The target is a transcriptional regulator, or possibly one domain of it: MEKLTIQEEEVMLYIWSIGDCFVKEIVSKFPDPKPPYTTVASIVNNLKRKGYVAAQRFGNTYQYTPLIKQSEYKRTFMGGVVQNYFANSYKEMVSFFAKEQKISADDLKDIINLIEKGKEK

The starting design is a 94-residue minibinder: MRYTLEEARQLFYSIERYAKRRGNRRLLNAIQLGYRLLRMFGGVDAPYYSEDNFYYDEDLYFSEEEYYLMRDAYRLGFRLFTAAVRQYRYLISQ

Predicted complex (target, then binder):
């Protein structure tokens, strides 16, 4: 499963929320201020290239259909990707809270406990 | 505390832009991770994000362990996002 940028993931989350959709509908799902149509269309083309959606011609435009289920993406993210993401980000998060914020030791324990509960299995 | 989806998105882009301009890598990593976790596990259809507003989609079957992992990831995302927002507000008030 090819990796998505933050922007590609945002668009894909809206596509999963809609289902079969047109770019205009995806733009409409964004909160204000909405992104330009052409920006979203470019991202959807990247999602098509990465195998996340298929395009079907509908008159002068395209309807896009998810090829990868949201549940599959979430499971992949939780399984290998989430575990690696948390492992690589643990040091950054703990460092951020300890060095950049004046937070209590109890707050740090709560955050660490939430992270530890997130362990695989 | 809570954020509407509009507020969260506006805060994300404001803080991401600020952190990039200032070379503040820790703030950048915090806001990116926090917002990604909120969006992934809190969803894009929720009325707002709060620590206890974890959304579960009935159409997606997950094991009990997977459910708790998602809930904990969401809560972590909310705490991290909130910490990044507070740090950002402190930094710009100086």
């Amino acid at each position: 499963m090819e990796k998505l940028t933050i922007q590609e993931e945002e668009v894909m989350l809206y596509i999963w929320s809609i289902g079969d959709c047109f770019v205009k509908e995806i733009v409409s799902k964004f909160p204000d201020p909405k992104p330009p149509y052409t920006t979203v269309a470019s991202i959807v083309n990247n999602l098509k290239r990465k195998g996340y959606v298929a395009a079907q011609r509908f008159g002068n435009t395209y309807q896009y259909t998810p090829l990868i289920k949201q549940s599959e993406y979430k499971r992949t993210f939780m399984g290998g990707v989430v575990q690696n993401y948390f492992a690589n980000s643990y040091k950054e998060m703990v460092s951020f809270f300890a060095k950049e914020q004046k937070i209590s030791a109890d707050d740090l324990k709560d955050i660490i406990n939430l992270i530890e509960k997130g362990k695989e299995k | 505390m809570r954020y509407t989806l509009e507020e969260a998105r506006q805060l994300f882009y404001s803080i991401e832009r600020y952190a990039k301009r200032r070379g503040n890598r820790r703030l950048l990593n915090a806001i990116q991770l926090g917002y990604r976790l909120l969006r992934m596990f809190g969803g894009v259809d929720a009325p707002y994000y709060s620590e206890d507003n974890f959304y579960y989609d009935e159409d997606l079957y997950f094991s009990e362990e997977e459910y708790y992992l998602m809930r904990d990831a969401y809560r972590l995302g909310f705490r991290l996002f909130t910490a990044a927002v507070r740090q950002y507000r402190y930094l710009i008030s100086q």

The site is mostly helical. The target's Leu13, Phe77, Met78, Met93, Phe96 and Phe97 offer nonpolar surface, while its Glu9, Glu10, Lys29 and Arg75 supply charges. The binder meets them with three helices and the long loop between helices 2 and 3.

All structures here are generated by a model, and the effects on binding are predicted from them rather than measured. Each candidate makes two edits to the running best binder, which at first is the starting design.

## Positions 10 and 30

What happens with Gln10Ser and Ala30Phe? The candidate ranks about the same, so the starting design stays. The binder's Gln10 only grazes the target, and serine finds no lasting partner. Phe30 keeps alanine's contact with target Phe96 and reaches Met93 too, but contacts with target Leu13 and Ser71 lapse elsewhere, perhaps offsetting the gain.

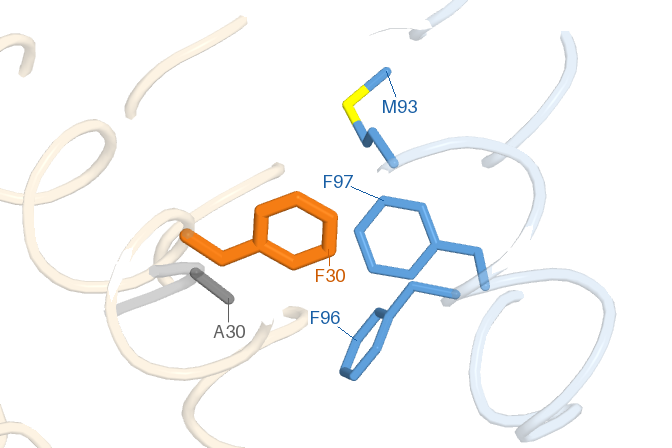
Ala30Phe, with the old side chain in gray, the new in orange, and target Met93, Phe96 and Phe97 in blue. Here and below, any dashes link polar atoms that lie close in one sampled model; the text follows the consensus of the predictions, so the two can differ.

## Positions 45 and 66

How does the binder respond when Asp45Tyr and Glu66Leu remove two negative charges? It ranks far worse, and neither edit is kept. Its Asp45 normally hydrogen-bonds to target Ser17 and pairs with Lys29, while its Glu66 pairs with target Arg75. Losing both salt bridges could be too much, but the candidate cannot be placed reliably on the target, so the cause is uncertain.

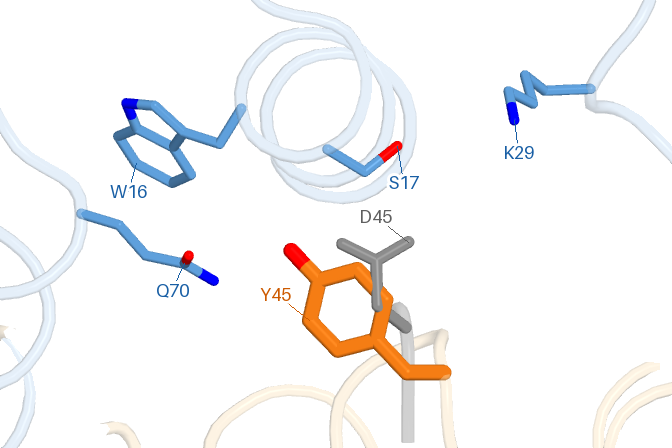
Asp45Tyr beside target Trp16, Ser17, Lys29 and Gln70.

## Positions 40 and 69

What about Met40Lys with Leu69Phe? This pair is predicted to diminish binding sharply and is dropped. The binder's Met40 nestles among target Glu9, Leu13, Tyr73, Lys74 and Phe77, and its Leu69 touches target Met78. Burying a lysine is probably costly, and phenylalanine might crowd its neighbours, though there is no dependable structure to check either idea.

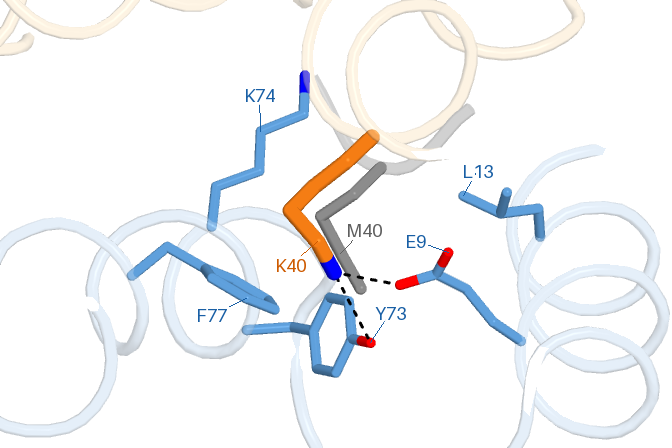
Met40Lys among target Glu9, Leu13, Tyr73, Lys74 and Phe77.

## Positions 32 and 36

Where do Gln32Ile and Arg36Tyr, both in helix 2, leave the design? It ranks far worse than the running best, and its position on the target is unclear. The binder's Gln32 originally rests on target Ile6, while its Arg36 lies against target Phe77 and forms a salt bridge with Glu9. Tyrosine cannot supply that charge, a plausible cost, although isoleucine may share the blame.

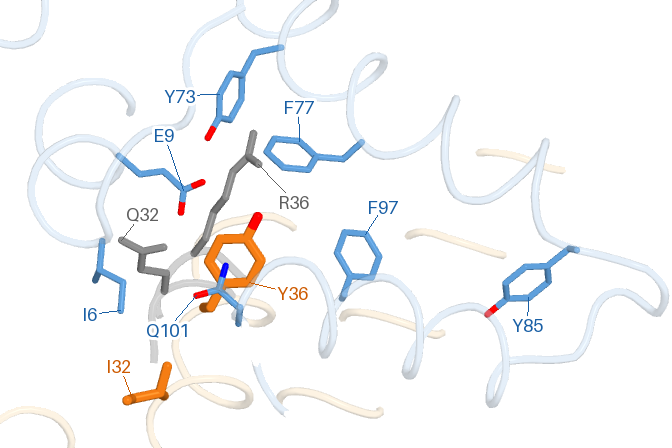
Arg36Tyr and Gln32Ile with target residues including Ile6, Glu9 and Phe77.

## Positions 44 and 83

What comes of enlarging two side chains through Val44Leu and Ala83Tyr? The candidate ranks much worse and is set aside. The binder's Val44, in the loop, sits against target Leu13 and Tyr14, and its Ala83, in helix 3, against target Phe97. Either spot may lack room for more bulk, but the modelled complex is too uncertain to say.

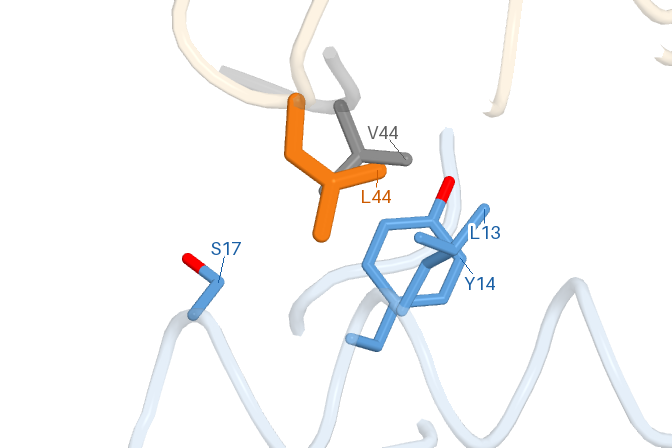
Val44Leu, laid onto the earlier design's pose, near target Leu13, Tyr14 and Ser17.

## Positions 36 and 62

How do Arg36Met and Phe62Asp fare? They are predicted to diminish binding, so the running best is unchanged. The binder's Met36 still touches target Phe77 and adds Tyr85, but cannot pair with Glu9. Its Asp62 forms a salt bridge with target Arg75, giving up the ring's packing across Ser71, Lys74 and Arg75. The new charge pair apparently does not repay these losses.

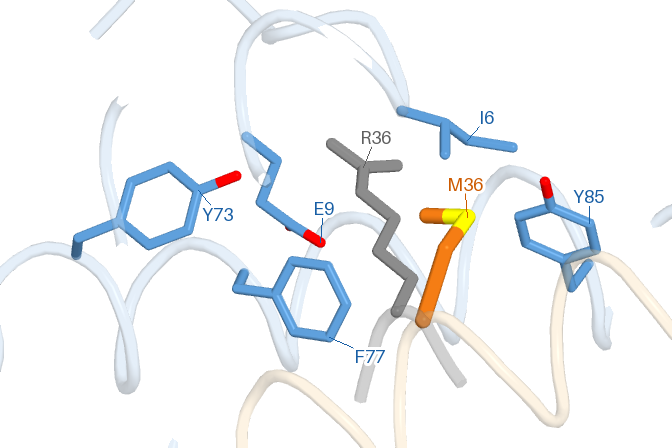
Arg36Met with target Ile6, Glu9, Tyr73, Phe77 and Tyr85.

## Positions 61 and 87

What follows from adding two acids, Tyr61Asp and Gln87Glu? The candidate ranks better and becomes the running best. In the loop, Tyr61 only brushes target Arg75, whereas Asp61 hydrogen-bonds to target Ser71 and makes a backbone hydrogen bond with Arg75. In helix 3, Glu87 trades glutamine's contacts with target Phe96 and Glu100 for Phe97 and a salt bridge with Lys102. Either edit could account for the gain, as could a new hydrogen bond from binder Tyr35 to target Glu10.

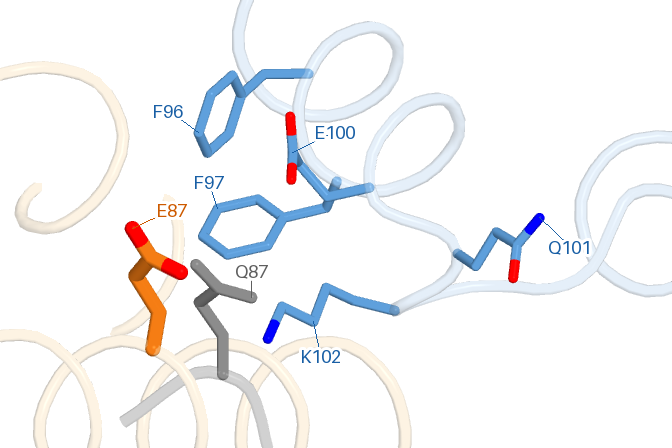
Gln87Glu beside target Phe96, Phe97, Glu100, Gln101 and Lys102.

## Positions 69 and 80

How does helix 3 take Leu69Ile and Leu80Pro? The pair is predicted to diminish binding greatly and is discarded. The binder's Leu69 touches target Met78 and Leu114, and its Leu80 touches target Met93. No trustworthy arrangement emerges after the edits. Proline is the likelier culprit, since it interrupts a helix's backbone hydrogen bonds, but it is not tested alone.

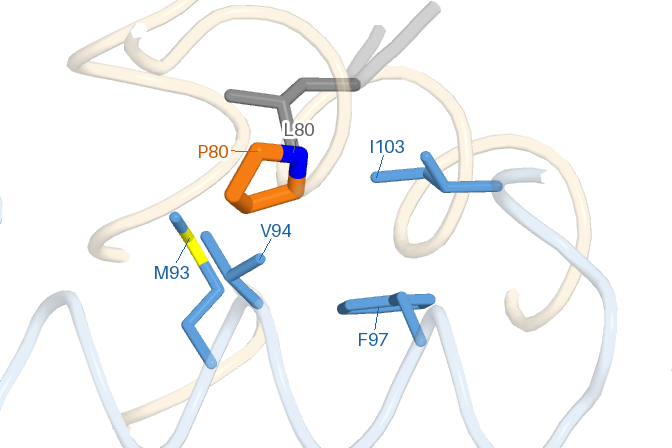
Leu80Pro, laid onto the earlier design's pose, near target Met93, Val94, Phe97 and Ile103.

## Positions 66 and 79

What if Glu66Asp and Arg79Ser shorten two side chains? The ranking hardly moves, and the running best stands. The binder's Asp66 preserves the salt bridge with target Arg75, while its Ser79 replaces arginine's packing and salt bridge at target Asp107 with a hydrogen bond. Each position keeps its partner, which may explain the tolerance.

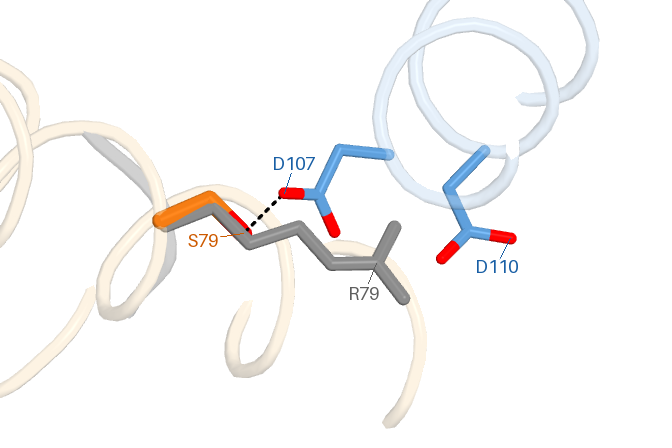
Arg79Ser with target Asp107 and Asp110.

## Positions 6 and 68

What do Glu6Ala and Tyr68Asp bring? They are predicted to boost binding, and both are carried forward. The binder's Ala6 touches target Pro31 just as glutamate does, and its Asp68 skims target Lys117 where tyrosine has no stable contact. These contacts explain little. The benefit may be indirect, since binder Tyr13 and Tyr35 now both lie against target Glu10, and Tyr35 against target Ile6 as well.

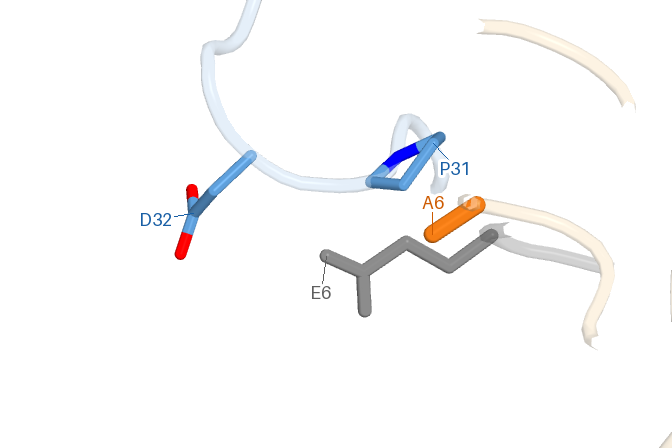
Glu6Ala next to target Pro31 and Asp32.

## Positions 35 and 61

How do Tyr35Arg and Asp61Thr compare with the running best? They rank worse and are left behind. The binder's Arg35 gains a salt bridge with target Glu10 but lacks tyrosine's packing on Ile6 and Glu10. Binder Arg9 loses its own bridge to that glutamate, so the arginines may compete. Thr61 keeps the backbone hydrogen bond with target Arg75 and adds another, making it the less obvious suspect.

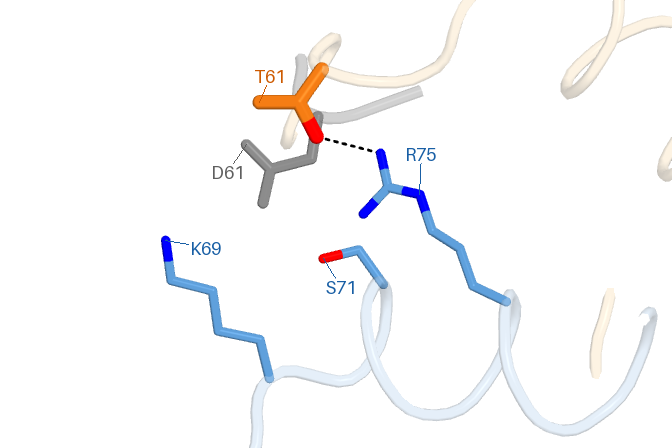
Asp61Thr with target Lys69, Ser71 and Arg75.

## Positions 35 and 66

And Tyr35Asn together with Glu66Asp? This candidate ranks far worse and is not kept. The binder's Asn35 scarcely reaches target Ile6 and loses Glu10, while its Asp66 no longer holds target Arg75. Glu66Asp is tolerated alongside Arg79Ser, which points toward the missing tyrosine, but the salt bridge survives in that candidate, so both edits may matter here.

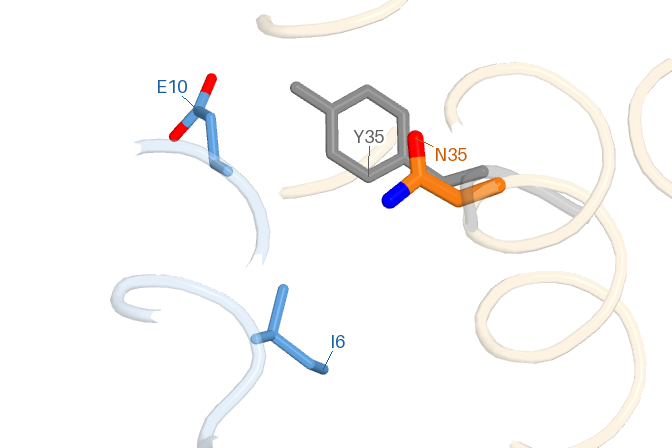
Tyr35Asn near target Ile6 and Glu10.

## Positions 45 and 65

What does Asp45Tyr do when its companion is Glu65Asp? Predicted binding is essentially unchanged, and the running best stays. The binder's Tyr45 gives up the salt bridge with target Lys29 but still hydrogen-bonds to Ser17 and now leans on it. Position 65 remains at the fringe. This suggests that the earlier drop with Asp45Tyr owes more to Glu66Leu, or to the combination, although the underlying design has since changed.

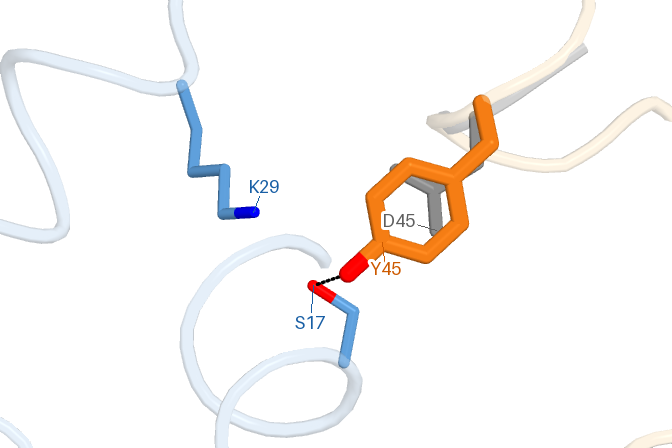
Asp45Tyr with target Ser17 and Lys29.

## Positions 68 and 69

What results from restoring a tyrosine with Asp68Tyr while making Leu69Ala? The candidate ranks about level and does not replace the running best. Position 68 contributes little contact either way. The binder's Leu69 lies against target Met78, Leu114 and Lys117, while alanine merely grazes Lys117. That packing seems dispensable, unless the tyrosine somehow compensates.

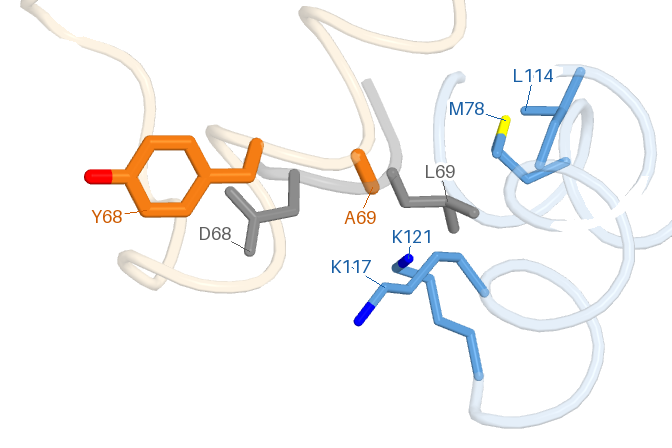
Leu69Ala and Asp68Tyr with target Met78, Leu114, Lys117 and Lys121.

## Positions 41 and 79

Where do Phe41Leu and Arg79Lys land? They rank much the same as the running best, which is retained. The binder's Leu41 keeps target Met78 but loses the ring's contacts with Lys74 and Phe77. Its Lys79 keeps the salt bridge with target Asp107 and adds one with Asp110. Both edits may be mild, or a loss and a gain may cancel.

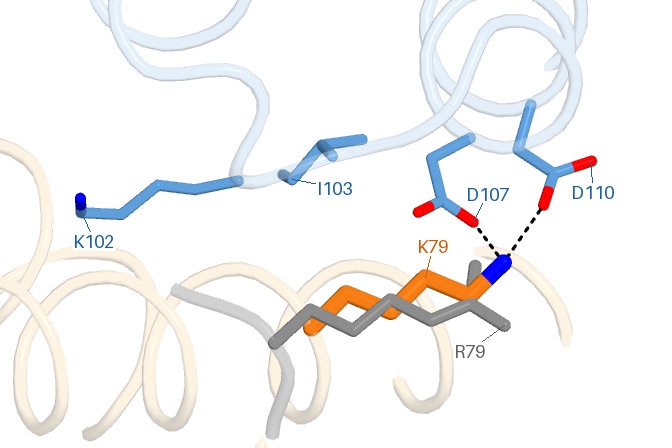
Arg79Lys beside target Lys102, Ile103, Asp107 and Asp110.

## Positions 33 and 44

What is the effect of Leu33Val with Val44Glu? The pair is predicted to diminish binding and is not adopted. The binder's shorter Val33 loses leucine's contact with target Tyr90. Its Glu44 gives up valine's packing on target Leu13 and Tyr14 for a hydrogen bond to Ser17 and a salt bridge with Lys29. Binder Asp45 already serves those partners in the running best, so the exchange probably adds too little to cover the lost packing.

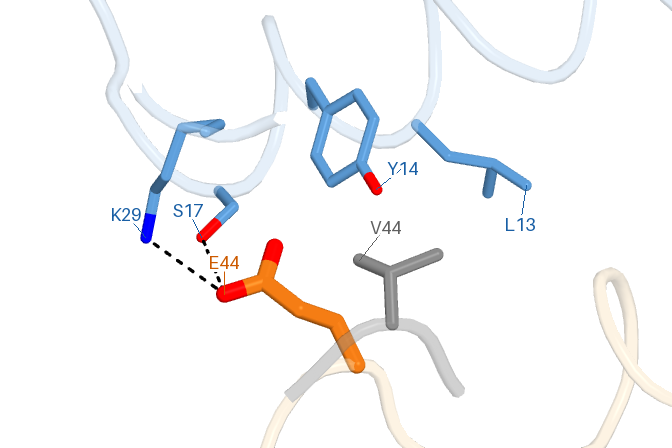
Val44Glu, with the old binder laid onto the new pose, near target Leu13, Tyr14, Ser17 and Lys29.

## What the predictions favor

The best design overall carries Glu6Ala, Tyr61Asp, Tyr68Asp and Gln87Glu, and ranks far better than the start: MRYTLAEARQLFYSIERYAKRRGNRRLLNAIQLGYRLLRMFGGVDAPYYSEDNFYYDEDLDFSEEEYDLMRDAYRLGFRLFTAAVREYRYLISQ

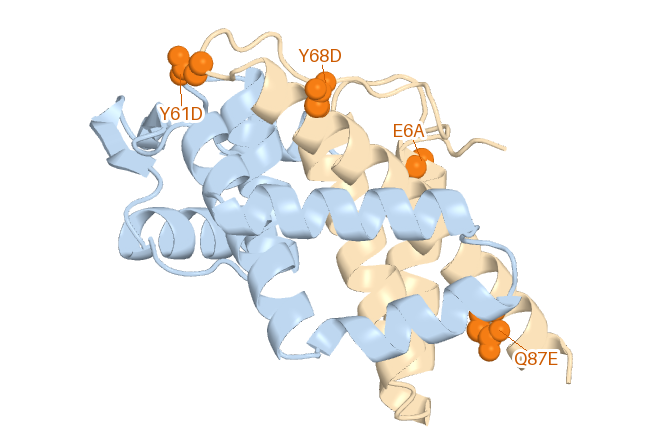
The whole final complex, with the target in pale blue, the binder in pale orange, and side chains that differ from the start as orange spheres.

In this confidently modelled interface, helix 2 carries much of the contact. The predictions favor a tyrosine at binder position 35 against target Ile6 and Glu10, an arginine at 36 for target Glu9, and nonpolar side chains at 40 and 41 around target Phe77 and Met78. In the loop, they favor a compact valine at 44 on target Leu13 and Tyr14, and an aromatic ring at 62 across target Lys74 and Arg75.

Around this core, they favor an acid at binder position 66 that reaches target Arg75, and a basic or hydrogen-bonding side chain at 79 for target Asp107. Acids at 61 and 87 are favored as a pair, as are alanine at 6 and aspartate at 68. The role of binder Glu87 remains uncertain, because in the final complex it lacks the salt bridge with target Lys102 and sits near the like charge of target Glu100.

Binder positions 41, 45, 69 and 79 show some latitude. The changes to avoid, inferred from paired edits, are a charge replacing packing at 35, 40, 44 or 62, a small polar residue at 35, loss of the charge at 36 or 66, extra bulk at 44 or 83, and a proline within helix 3.